# Antibody mutations against an Aliivibrio metal-binding protein

An arginine on a loop of the target, a metal-binding protein from Aliivibrio, lay between the heavy and light chains of the starting antibody Fv, with a glutamate and a tyrosine from each chain around it.

Target sequence: MKQDIHGHVVLNMLLDTNVPLSYLALEEKIEAEFGSEVCFHTCSQQNLSLSELLEFLLSKRKIVEIESGLIANPDRICNH

Starting design: VH: QVQLVQSGAEVKKPGASVKVSCKGSGYGANKGSAHWVRQAPGQRLEWIGEILLALGVTYYNQKFKGRVTLTVDISASTAYMELSSLRSEDTAVYYCARILLDDRIENDIYVWGQGTLVTVSS VL: DVVMTQSPLSLPVTPGEPASISCRSSQSVLLGNSNIYLNWYLQKPGQSPQLLIYGASYRASGVPDRFSGSGSGTDFTLKISRVEAEDVGVYYCMQELHEPYTFGQGTKVEIK

All structures and outcomes here were computed, and none was measured in an experiment. Numbering is sequential along each chain, with antibody residues marked heavy or light.

That arginine, target R61, formed salt bridges with heavy E50 and light E99. The heavy chain also reached target V64, I71, D75 and R76, while CDR-L1 met the target's S44–Q45 loop and the helix bearing F56, S59 and K60. Each trial was built on the best design so far, the baseline.

## Trial 1

In heavy L101Y with light S34G/Y37F, the original leucine had rested against target D75, the serine had hydrogen-bonded to the target S44 backbone, and the tyrosine had bonded to target S59 while touching K60. The variant was a poorer predicted binder. It could not be placed reliably on the target, so the loss of the light-chain hydroxyls was only a possible cause.

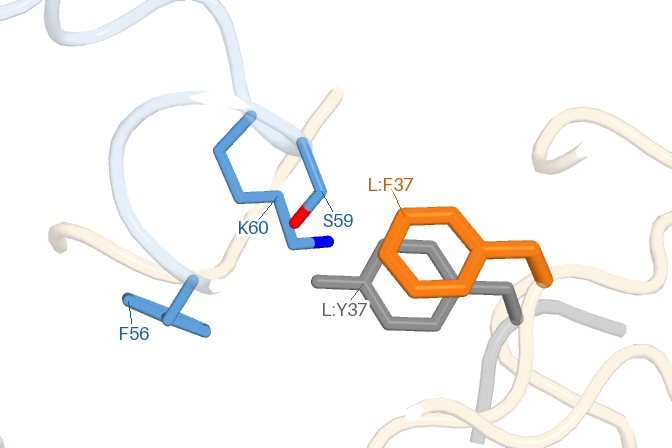
Light Y37F near target F56, S59 and K60, with the old side chain gray, the new one orange and target residues blue. Throughout, dashed lines are the polar contacts of just the one model drawn; only those that persist from model to model count as bonds in the text.

## Trial 2

Heavy G32Y/A54K/Y59E replaced a glycine whose backbone bonded to target D75, an alanine touching that same aspartate, and a tyrosine lying against target R61. This combination was predicted to bind far worse, and no dependable complex emerged. Crowding near target D75 or loss of the ring beside R61 could have been responsible.

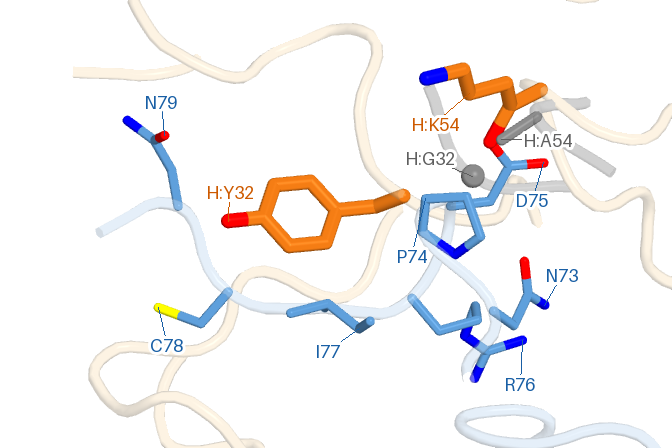
Heavy A54K and G32Y beside the target stretch from N73 to N79.

## Trial 3

Heavy E50Y exchanged a glutamate salt-bridged to target R61 for an aromatic residue. On its own, it was predicted to be severely damaging. The binding geometry became uncertain, probably because a bulky, neutral ring could not replace a carboxylate fitted to the arginine's positive charge.

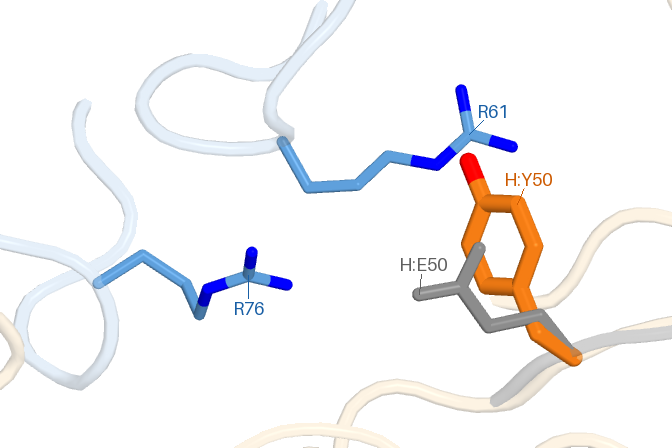
Heavy E50Y, laid onto the earlier design's pose, with target R61 and R76.

## Trial 4

Heavy L100Y/N107Q altered CDR-H3 residues that had no consistent contact with the target. The result was a better predicted binder and became the baseline. Heavy Y100 only grazed target R76 and heavy Q107 still lacked a steady partner, while heavy L101 shifted from target D75 to C78. The loop may have settled differently, but the contacts did not clearly explain the gain.

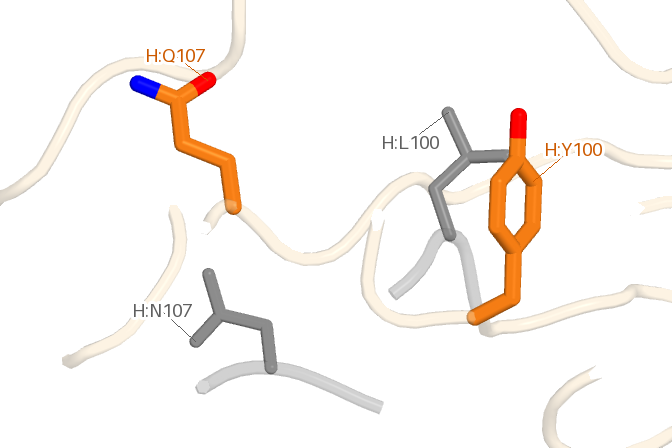
Heavy L100Y/N107Q, with no target residue near enough to be drawn.

## Trial 5

Heavy V57Y/Y59W enlarged residues touching target V64 and R61, respectively, and light S34N replaced a serine now just brushing target S44 and Q45. Together they were predicted to bind worse. Heavy Y57 additionally reached target I66 and I71, heavy W59 added V64, and light N34 hydrogen-bonded to the S44–Q45 loop. However, heavy L52, A54 and L55 lost target R61, D75 and I71, respectively, suggesting that the larger side chains displaced their neighbours.

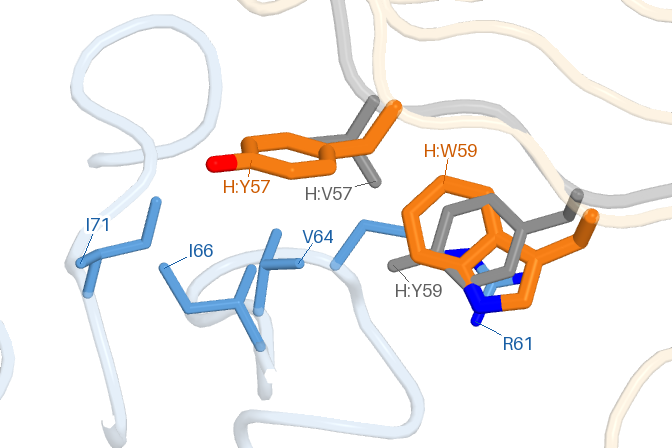
Heavy V57Y/Y59W with target R61, V64, I66 and I71.

## Trial 6

Heavy E50D shortened an acidic partner of target R61, while light N35K replaced an asparagine that bonded to target S44 and Q45 and leaned on F56. The pair made a much poorer predicted binder, with no trustworthy placement. Aspartate may have fallen short of the arginine, or lysine may have disrupted the amide's hydrogen bonds.

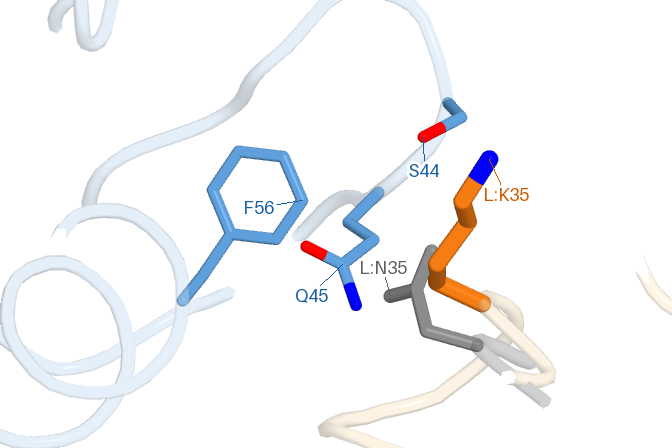
Light N35K with target S44, Q45 and F56.

## Trial 7

Light N33Q added a methylene to a residue in marginal contact with target Q45. The mutation was predicted to be advantageous and was kept. Light Q33 lay against target Q45, bonded to it through its own backbone, and also bonded to the target Q46 backbone. Closer engagement of this loop was the likely benefit.

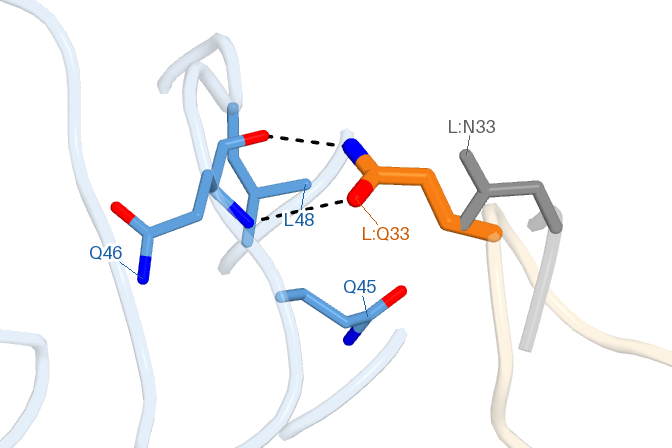
Light N33Q beside target Q45, Q46 and L48.

## Trial 8

Heavy D108N neutralized an aspartate salt-bridged to target R76, and light L97F enlarged a leucine that skimmed target S59. This design was predicted to bind far worse. Heavy N108 scarcely reached target R76, and light F97 only brushed target E55. The missing salt bridge seemed the likelier cause, although the mutations were not tested separately.

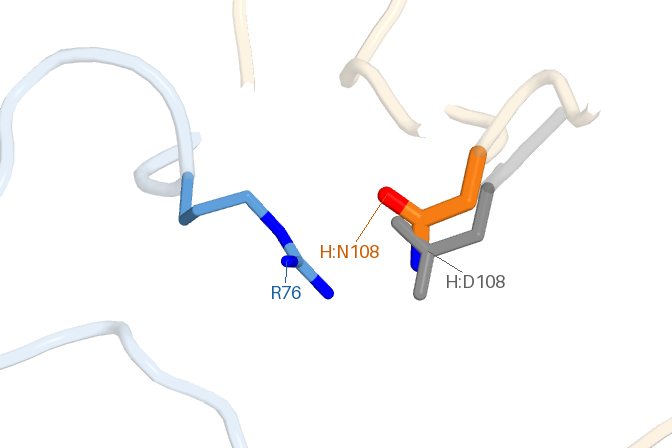
Heavy D108N with target R76.

## Trial 9

Heavy Q107N reverted a residue with no regular target partner, while light L97R put a charge in place of the leucine near target S59. The combination was predicted to be damaging. Light R97 gained a salt bridge to target E55, but heavy D103 lost its hydrogen bond to target N79. The new charge pair apparently did not offset changes in CDR-H3.

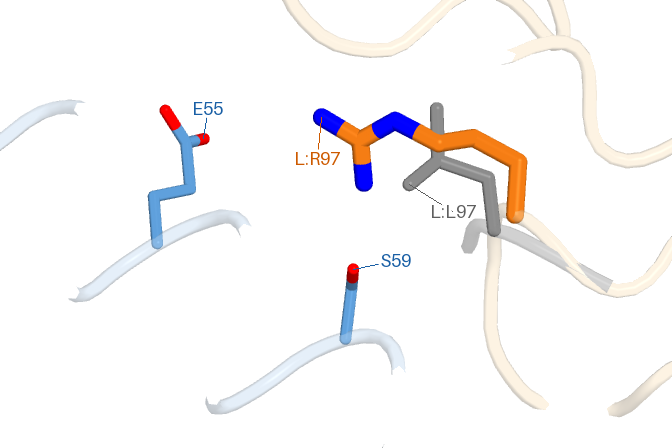
Light L97R with target E55 and S59.

## Trial 10

Heavy I99S/I105T replaced isoleucines lacking stable target contacts, and light Y37Q replaced the tyrosine against target S59 and K60. Predicted to bind better, this variant became the baseline. Heavy S99 hydrogen-bonded to target R76, light Q37 bonded to target K60, and heavy T105 grazed target S44. Nearby, heavy E106 gained a bond to target T42, and heavy D103 took over the target C78 contact from heavy L101. Polar partners plausibly suited the basic side chains, though no single mutation could be credited.

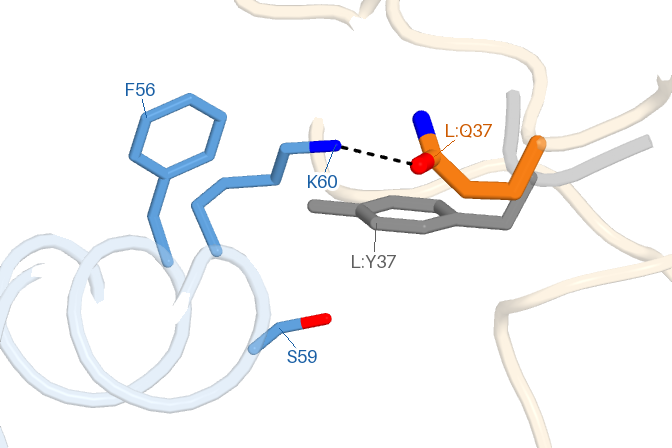
Light Y37Q beside target F56, S59 and K60.

## Trial 11

Heavy Y59D/Q107A removed the ring against target R61 and a glutamine lightly touching target K60. The outcome was a far poorer predicted binder whose position on the target was unresolved. As in trial 2, an acid had replaced heavy Y59, suggesting that the arginine was better served there by aromatic packing, although both trials included other mutations.

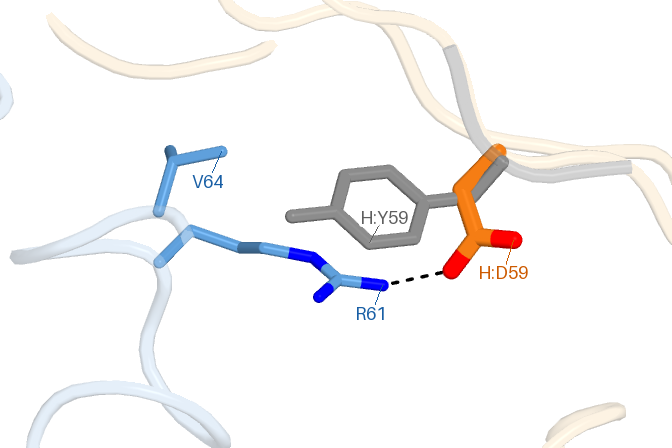
Heavy Y59D with target R61 and V64.

## Trial 12

Before heavy A54D/D103I/D108P, the alanine had touched target P74 and D75, heavy D103 had met target C78 and N79, and heavy D108 had formed salt bridges with target K60 and R76. The set was predicted to be highly damaging. Heavy I103 and P108 held no steady contacts, heavy E106 lost target T42 and C43, and heavy D54 sat against target D75. Lost charge pairing, repulsion between acids and proline's backbone constraint could all have contributed.

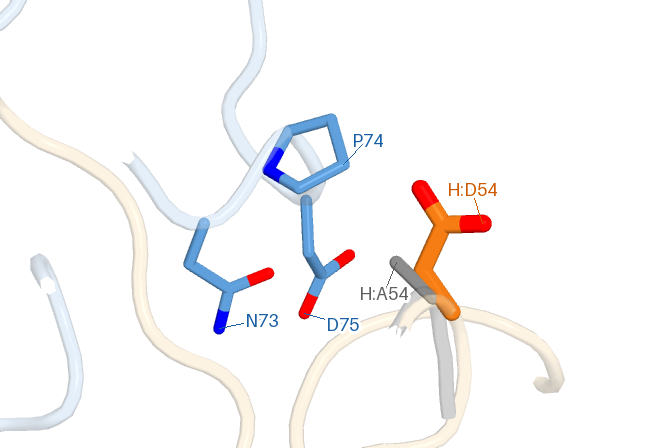
Heavy A54D with target N73, P74 and D75.

## Trial 13

Light L31Y changed a leucine nestled against target F56, S59 and K60, with its backbone bonded to target Q45. This single mutant was predicted to bind much worse. The tyrosine touched target F56 and bonded to its backbone but gave up the other contacts, and heavy D108 lost its salt bridge to target K60. The ring was probably too large for this spot on the helix.

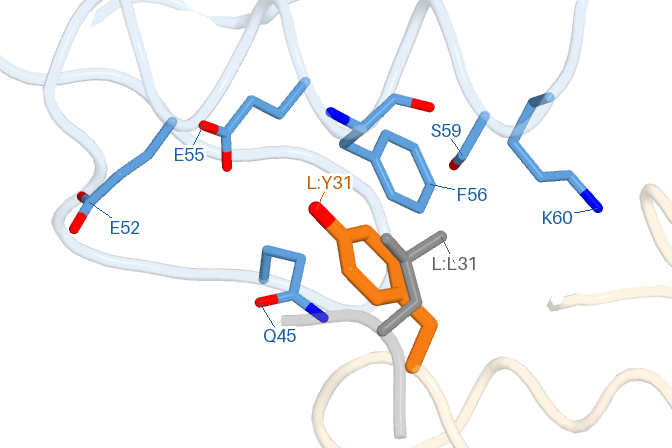
Light L31Y among target Q45, E55, F56, S59 and K60.

## Trial 14

Heavy R104E reversed a charge at the fringe of target C43, and light Q33N restored asparagine where the backbone bonded to target Q45. The pair gave a better predicted binder and was carried forward. Heavy E104 remained peripheral, while light N33 kept the Q45 bond and added one to the target Q46 backbone, so glutamine was not required there. Extra negative charge may have suited this basic site, but the contacts left the cause open.

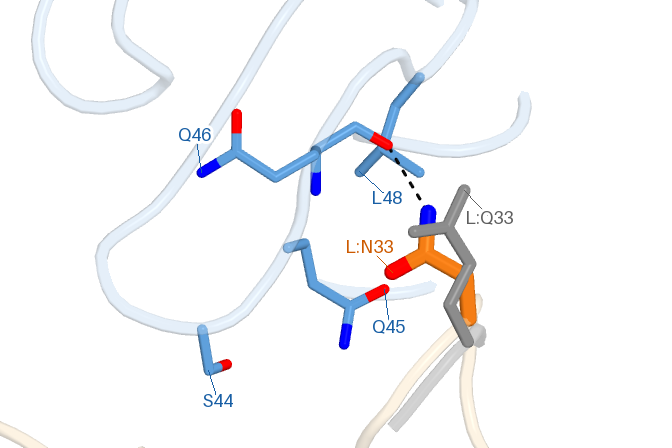
Light Q33N with target S44, Q45, Q46 and L48.

## Trial 15

Heavy Q107N came with light S34N/E99D. The glutamine had brushed target K60, the serine had bonded to target S44 and Q45, and the glutamate had paired with target R61. These mutations were predicted to be strongly damaging. Light D99 kept the salt bridge, but light N34 barely reached the loop, heavy N107 lacked a stable contact, and heavy E106 lost its bonds to target T42 and S44. A loosened hold on that loop was a plausible explanation.

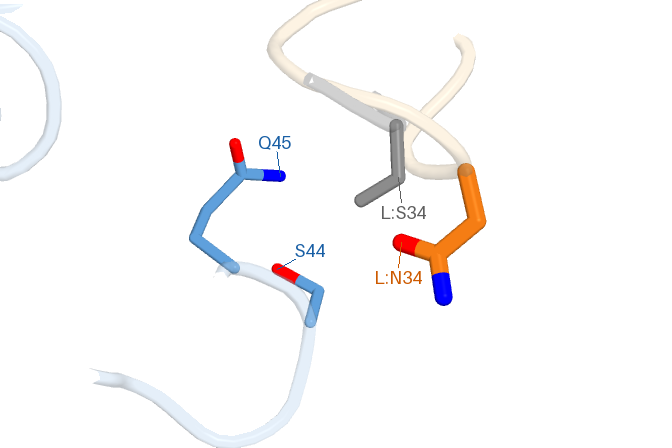
Light S34N with target S44 and Q45.

## Trial 16

Heavy N30S/L101Y and light E99I replaced an asparagine grazing target D75, a leucine against target R76 and a glutamate salt-bridged to target R61. The design was a much poorer predicted binder. Heavy S30, heavy Y101 and light I99 made only glancing contacts, with target D75, C78 and R61, respectively, and heavy E106 lost target F56 and K62. Removing the acid beside the arginine probably hurt, though heavy L101Y had also featured in the setback of trial 1.

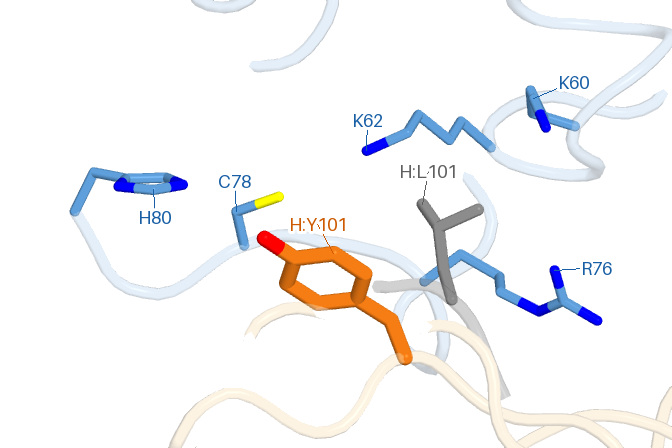
Heavy L101Y with target K60, K62, R76, C78 and H80.

## Trial 17

Heavy Q107N and light Q37Y restored starting residues around target K60, which the heavy glutamine had brushed and the light glutamine had hydrogen-bonded. The variant was predicted to bind worse. Heavy N107 bonded to target K60 and light Y37 recovered its helix contacts, but the salt bridge from heavy D108 to that lysine disappeared. That charge pair may have been worth more than the regained packing.

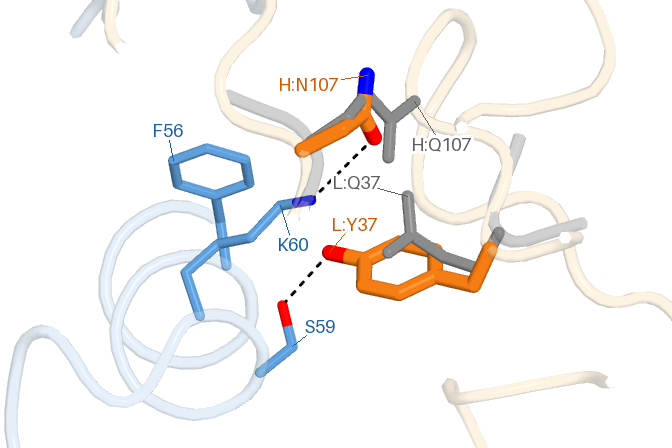
Light Q37Y and heavy Q107N with target F56, S59 and K60.

## The final design

The best design came from trial 14 and was predicted to bind far better than the start, in a confidently modelled complex. It carried heavy I99S/L100Y/R104E/I105T/N107Q and light Y37Q, with light position 33 back at asparagine.

Final design: VH: QVQLVQSGAEVKKPGASVKVSCKGSGYGANKGSAHWVRQAPGQRLEWIGEILLALGVTYYNQKFKGRVTLTVDISASTAYMELSSLRSEDTAVYYCARSYLDDETEQDIYVWGQGTLVTVSS VL: DVVMTQSPLSLPVTPGEPASISCRSSQSVLLGNSNIQLNWYLQKPGQSPQLLIYGASYRASGVPDRFSGSGSGTDFTLKISRVEAEDVGVYYCMQELHEPYTFGQGTKVEIK

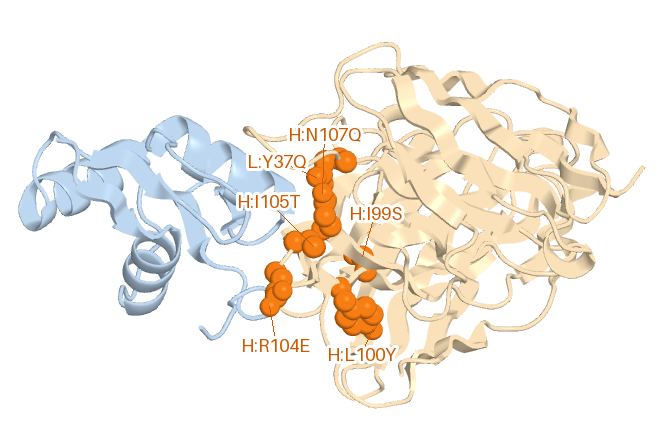
The whole final complex, with the target pale blue, the binder pale orange and side chains that differ from the start as orange spheres.

## What this target wants from a binder

The predictions favored acids placed against the target's basic residues: heavy E50 and light E99 at R61, heavy D108 between K60 and R76, and heavy E106 at K62, where it also bonded to target T42 and S44. Of these, only heavy E50 was tested alone. Neutral polar partners, heavy S99 for target R76 and light Q37 for target K60, were favored as part of a group.

Around those charges, the preferred design kept an aromatic heavy Y59 against target R61, small heavy G32 and A54 beside target D75, and aliphatic heavy L55 and V57 over target V64. Light L31 fitted the target helix, while polar light N33, S34 and N35 hydrogen-bonded along target S44 to Q46.

The predictions argued most directly against tyrosine at heavy 50 or light 31. With less certainty, since the mutations came in combinations, they disfavored removing the other salt bridges, putting an acid at heavy 59, enlarging CDR-H2 residues or heavy L101, and replacing light S34 or heavy Q107. New contacts did not reliably improve predicted binding when established ones were lost in exchange.